The target was a nuclear transport factor 2 family protein from an unclassified Pedobacter, possibly just one domain of it.

Target sequence: METAVVNTKEFILSLIEAFDNNDVESILEHLSDDIEWTIIGHETLSGKNNIEEFFKAHPDMKMLSSTKDHMIIDGDSVAVNGEVDCVNESTGNRQDMFYCDIYDLKDGKVQRMTSYCVDKKQPEQEF

The site consisted mostly of strands, with neighboring loops and part of a helix. Against it we had a nanobody, numbered here sequentially along its chain, as is the target.

Starting nanobody: DVQLVESGGGLVQPGGSLRLSCAASGRTSSIYLTGWFRQAPGKEREFVVAITRGGRTYDAVSLEGRFTISRDNAKNTVYLQINSLRPEDTAVYYCASSTSEFIFFFDSVNHYHYWGQGTLVTVSS

Computed backbone of the complex, before any changes:
């Protein structure tokens, strides 16, 4: 019981570290063959091959840093929220976001990943 | 179902300023991001600047802050102010909009669903 929760936490932290390091091979190793990655408001990527092609199509997009403000574990589901900072290395353009990622595990791998991303509000926004 | 029409292009002197307009019509309530791109002869379309529905802006780092985007919600119009014009700013400038709520790839042409016809800016040397 406690060992299963510790193993789940360490597994997801290892996956987040792979995202933080832009380590696509390690990311794919955490995923099931039938992985579904839904980026809310954008699209769903089905299967490891499509996820690998997604990263290959954006080779200059890198995650500079992220935070893990909360991690909630309930059985085979994990929710993590925080902030993320990305750069397009070919242009130097940056994008700062708040995120919430939900991971659903099956047989020790991530079978479903759901990502909510919200751009940070600029200070000049009028009221 | 969204139409975008640019205007304001023309011939300008180096060091001058120019203001481009992008008027949106149709299903404008579906637009979450409006951006400006430019294409110089023989080059690929290049991101310039974008603005969200909520007023957040994204600027191309390479353009050194000479490009300012703003909008007038009452007119469904987005403006591009170009200052300190240089001959290398000569290009066709395109307005584009995205209906995606997720703005991860604001500098990618593939993120934008609707495009205007473009307006030519020529900076004489």
């Amino acid at each position: 019981m406690e060992t299963a929760v510790v193993n789940t936490k360490e597994f997801i932290l290892s996956l987040i570290e792979a995202f933080d390091n832009n380590d696509v091979e390690s990311i794919l190793e955490h995923l099931s063959d039938d992985i579904e990655w839904t980026i809310i408001g954008h699209e769903t990527l089905s299967g490891k091959n499509n996820i690998e092609e997604f990263f290959k199509a954006h080779p200059d997009m890198k995650m500079l840093s992220s935070t893990k403000d909360h991690m909630i574990i309930d059985g085979d589901s994990v929710a993590v929220n925080g902030e993320v900072d990305c750069v397009n290395e070919s242009t130097g353009n940056r994008q700062d976001m708040f995120y919430c990622d939900i991971y659903d595990l099956k047989d020790g791998k991530v079978q479903r990943m759901t990502s909510y991303c919200v751009d940070k509000k600029q200070p000049e926004q009028e009221f | 179902d969204v139409q975008l029409v640019e205007s304001g292009g023309g011939l300008v002197q180096p060091g001058g300023s120019l203001r481009l307009s992008c008027a949106a019509s149709g299903r404008t309530s579906s637009i979450y991001l409006t951006g400006w791109f430019r294409q110089a002869p023989g080059k690929e379309r290049e991101f310039v600047v974008a603005i969200t529905r909520g007023g957040r802006t994204y600027d191309a780092v390479s353009l050194e802050g000479r490009f300012t985007i703003s909008r007038d919600n009452a007119k469904n119009t987005v403006y591009l102010q170009i200052n300190s014009l240089r001959p290398e700013d000569t290009a066709v400038y395109y307005c584009a909009s995205s209906t995606s709520e997720f703005i991860f790839f604001f500098d990618s042409v593939n993120h934008y669903h609707y495009w205007g016809q473009g307006t030519l800016v020529t900076v004489s040397s």

Every structure and binding effect that follows is a computed estimate, still in need of experimental confirmation. Each mutant was made from the running best and compared with it.

We began with E101S and F106Y in the nanobody's CDR3. E101 had only grazed the target's G41, while F106 lay against its N93 and Q95. Our model estimated that the pair boosted binding, and both were kept. S101 hydrogen-bonded to the backbone of G41, and Y106 added packing and a backbone-directed hydrogen bond at the target's R94. The nanobody's R56 also gained a salt bridge to the target's D96. Both new hydroxyls plausibly helped, though we could not divide the credit.

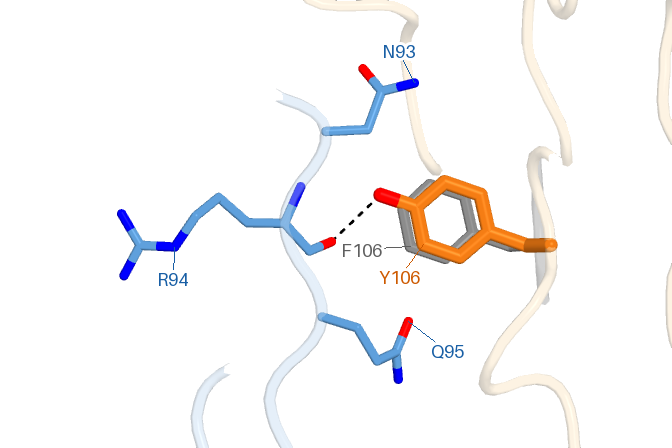
F106Y beside the target's N93, R94 and Q95, with the old side chain gray, the new one orange and target residues blue. Each close-up shows one of several predicted models, with close polar atoms joined by dashes; the text counts only contacts that most of the models share.

Next, S101K replaced the serine that had just bonded to the target's G41. Our calculations indicated that it disfavored complex formation. Lysine kept the backbone-to-backbone bond but lacked the hydroxyl, and the nanobody's Y58, I103 and F104 each lost some packing. A long, charged side chain may have unsettled the loop.

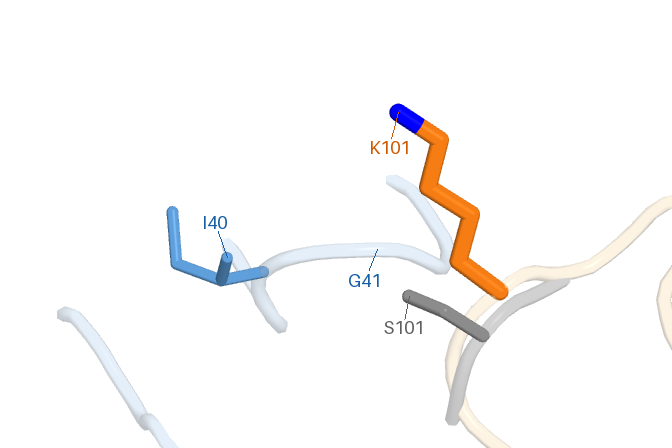
S101K with the target's I40 and G41.

Then came R56N in CDR2, with F105K in CDR3. R56 had formed salt bridges with the target's D96 and D119, and F105 had rested on its F54, H58 and M61. For this binder, the pair was predicted to hinder binding severely. No reliable pose emerged. Losing a charge pairing and putting a charge on a largely hydrophobic patch could each have been costly.

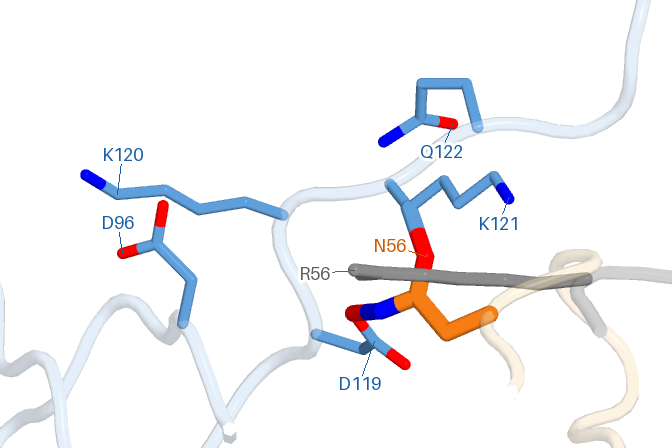
R56N with the target's D96, D119, K120, K121 and Q122.

F105H and Y106Q changed neighboring aromatics, one lying on the target's F54, H58 and M61, the other along its N93, R94 and Q95. This mutant's affinity was estimated to be far lower than that of the running best. The model could not place it with confidence, perhaps because smaller, more polar side chains covered these surfaces poorly.

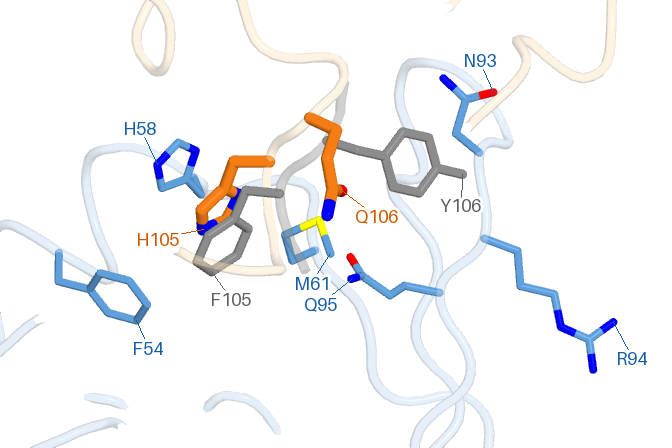
F105H and Y106Q with the target's F54, H58, M61, N93, R94 and Q95.

Y106V altered that same tyrosine along the target's N93 to Q95, and S108R altered a CDR3 serine with no lasting target contact. The predicted binding outlook was strongly negative. Again we had no trustworthy pose. Valine lacks tyrosine's reach and hydroxyl, but the bulky arginine might also have interfered.

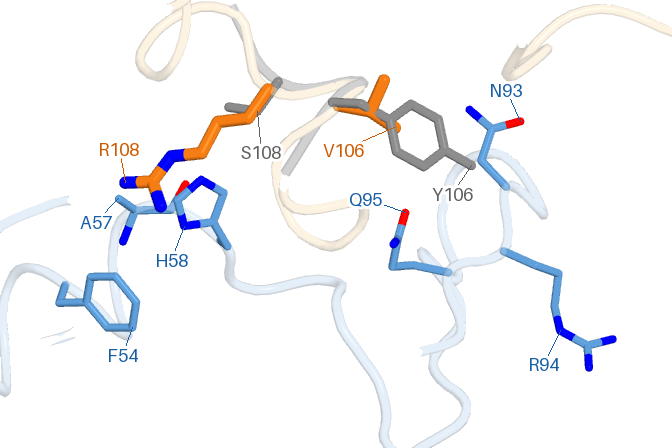
S108R and Y106V laid onto the earlier design's pose, with the target's F54, A57, H58, N93, R94 and Q95.

With I103T, we changed a CDR3 isoleucine that had leaned on the target's D119. The mutant's modelled affinity appeared higher than that of the running best, and it took over that role. Threonine kept the packing and hydrogen-bonded to the target's Q95 and D119, although the nanobody's Y58 lost its own bond to D119. A similarly branched side chain bearing a hydroxyl probably suited these polar neighbors better.

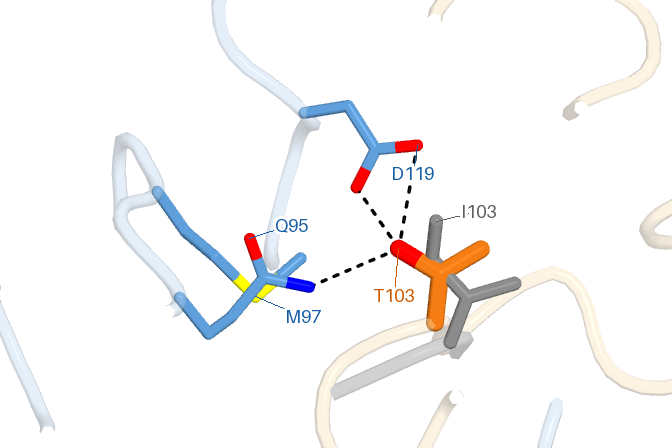
I103T with the target's Q95, M97 and D119.

In CDR2, T57S trimmed a threonine that had hydrogen-bonded to the target's Q122 through both backbone and side chain. Our model estimated that binding was essentially unchanged, so the running best stayed. Serine preserved those bonds, and the nanobody's Y58 regained its bond to the target's D119. The methyl group seemed dispensable.

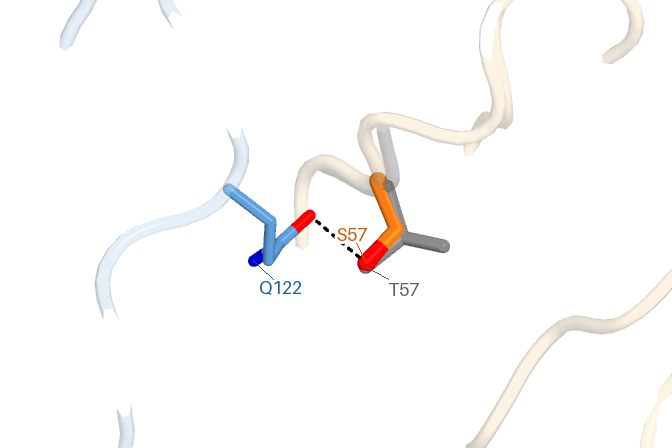
T57S with the target's Q122.

We then paired S101P with T103N. The serine had bonded to the backbone of the target's G41, and the threonine to its Q95 and D119. Our calculations indicated that the pair disfavored complex formation. Proline, which has no backbone NH, merely packed against G41. Asparagine kept the bond to D119 but held Q95 only through its backbone. Either loss could explain the decline.

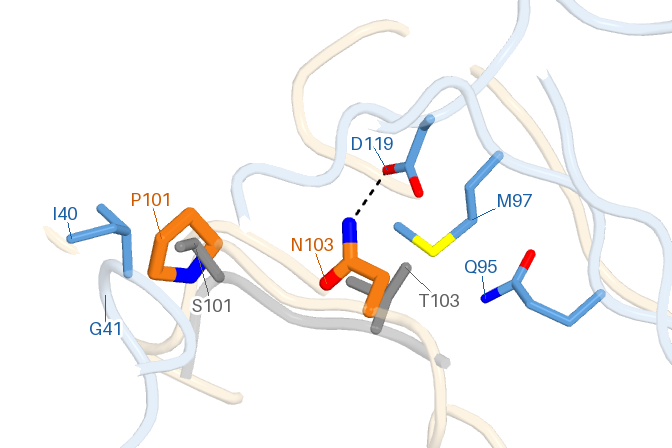
T103N and S101P with the target's I40, G41, Q95, M97 and D119.

T57S, at the contact with the target's Q122, came up again alongside F104M. That CDR3 phenylalanine had nestled against the target's M61, C86, Q95 and M97. For this binder, the combination was predicted to help binding, and both mutations were carried forward. Both new residues kept the same partners, so the contacts did not explain the gain. Since T57S alone had been neutral, methionine was the likelier cause, perhaps because a flexible chain fitted this sulfur-rich patch better than a rigid ring.

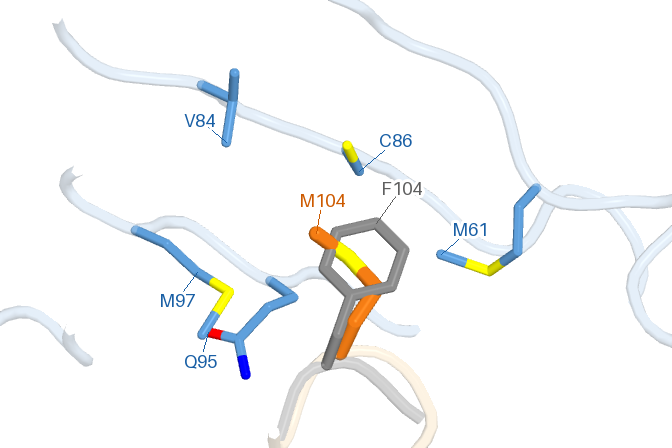
F104M with the target's M61, V84, C86, Q95 and M97.

S57R then replaced the serine hydrogen-bonded to the target's Q122. The mutant's affinity was estimated to be close to that of the running best, which we retained. Arginine kept the backbone bond and traded the side-chain bond for packing on Q122, apparently an even exchange.

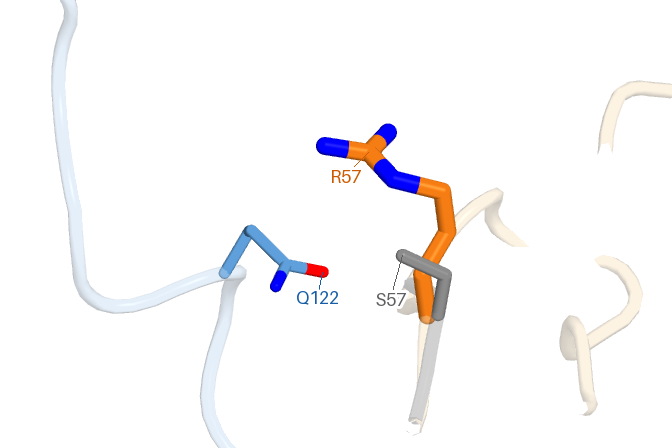
S57R with the target's Q122.

S57L changed the same partner of the target's Q122, while F105Q removed the ring lying on its F54, H58 and M61. The computed binding outlook was negative. Leucine kept only the backbone bond, glutamine touched only H58, and the nanobody's F102 lost contact with the target's M97. Given the earlier tolerance at position 57, the missing ring was the stronger suspect, though this mutant did not isolate it.

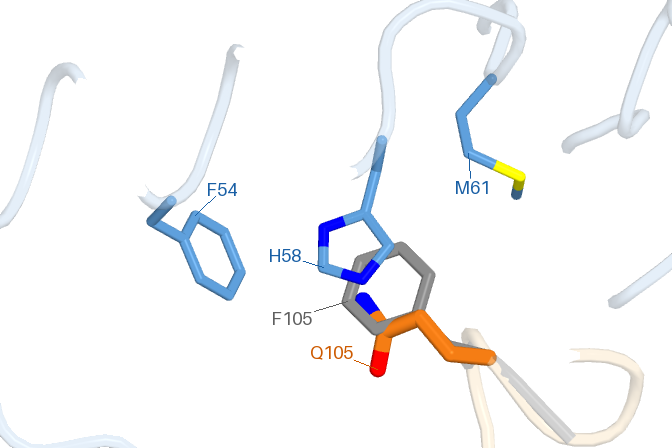
F105Q with the target's F54, H58 and M61.

Next were R56F and F102V. R56 had paired with the target's D96 and bonded to the backbone of its K120, while F102, in CDR3, had spanned its I39, H42, M97 and C117. Predicted affinity appeared far lower than that of the running best. F56 lay against the target's K121, Q122 and P123 without those polar bonds, and the nanobody's S57 lost its hold on Q122. V102 reached only the target's I39 and H42. Both loops had probably lost an anchor.

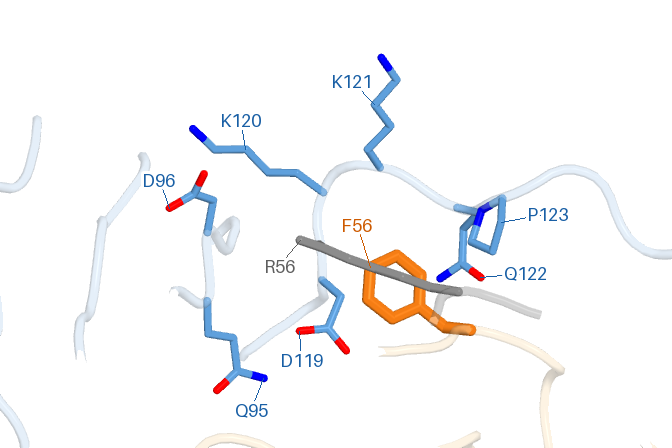
R56F with the target's Q95, D96, D119, K120, K121, Q122 and P123.

Y58L and Y106W each replaced a tyrosine. Y58, in CDR2, had packed against and bonded to the target's Q95, and Y106 had lain along its N93 to Q95. Our model estimated that the pair greatly diminished binding. Leucine made no stable contact. Tryptophan touched N93 and bonded to Q95, but lost R94. The nanobody's R56 switched from the target's D96 to D119, and S57 released the target's Q122, suggesting that the disturbance had spread through CDR2.

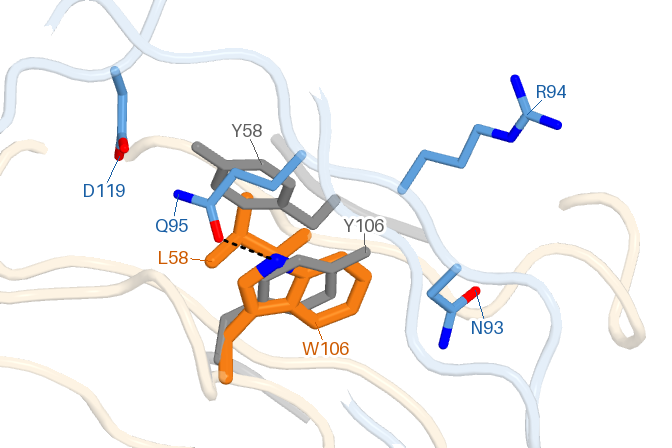
Y106W and Y58L with the target's N93, R94, Q95 and D119.

Y58Q and T103I changed residues that had both hydrogen-bonded to the target's Q95, with T103 also bonding to its D119. Our calculations indicated that the pair strongly disfavored complex formation. No dependable pose was found. Restoring isoleucine presumably undid the earlier gain, but designs carrying it had docked before, so losing the tyrosine probably contributed too.

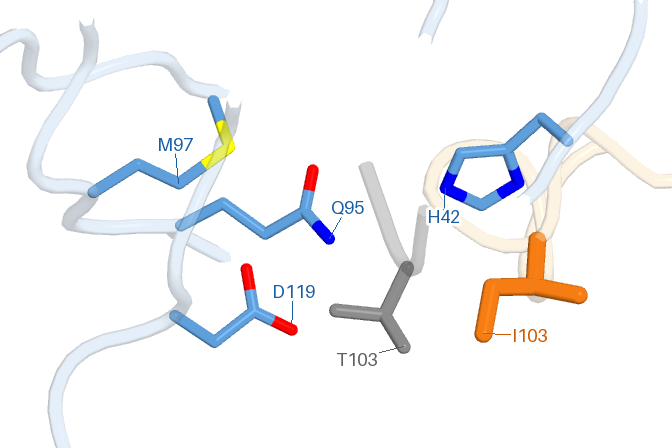
T103I with the target's H42, Q95, M97 and D119.

F105A, on its own, removed the ring that covered the target's F54, H58 and M61. For this binder, it was predicted to hinder binding. Alanine only brushed H58, so the lost packing was the likely cost. The drop was milder than for the mutants containing F105K or F105H, suggesting that their polar replacements or accompanying mutations had done further harm.

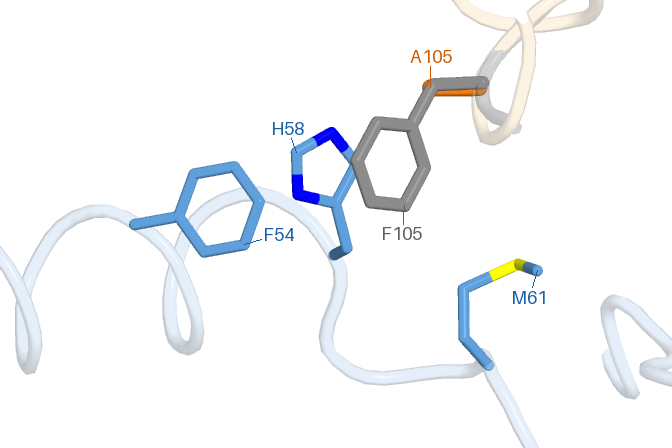
F105A with the target's F54, H58 and M61.

The overall best therefore carried T57S, E101S, I103T, F104M and F106Y. It was predicted to bind far better than the starting nanobody, with a confidently modelled interface.

Final nanobody: DVQLVESGGGLVQPGGSLRLSCAASGRTSSIYLTGWFRQAPGKEREFVVAITRGGRSYDAVSLEGRFTISRDNAKNTVYLQINSLRPEDTAVYYCASSTSSFTMFYDSVNHYHYWGQGTLVTVSS

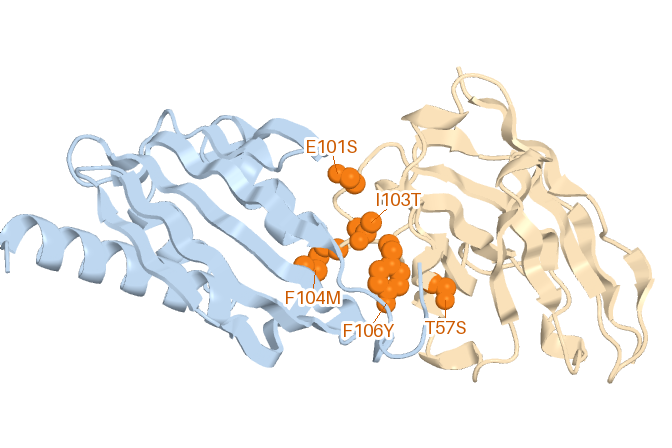
The whole final complex, with the target pale blue, the nanobody pale orange and side chains that differ from the start as orange spheres.

So what did this target want? The predictions favored a hydrophobic center in CDR3: phenylalanine at 102 against the target's I39, H42, M97 and C117, methionine at 104 against its M61, C86 and M97, and phenylalanine at 105 over its F54, H58 and M61. Around that center they favored hydroxyls, with serine at 101 by the target's G41, threonine at 103 between its Q95 and D119, and tyrosine at 106 along its N93 to Q95. The nanobody's D107, never varied, bonded to the target's N88, T91 and N93.

In CDR2, the predictions favored arginine at 56 for the target's D96 and tyrosine at 58 for its Q95, while position 57 accepted threonine, serine or arginine. They argued against lysine or proline at 101, small or polar residues at 105, and giving up R56, Y58, F102 or Y106. The evidence was most direct for T103, F105 and the cost of K101, since most other preferences rested on paired mutations.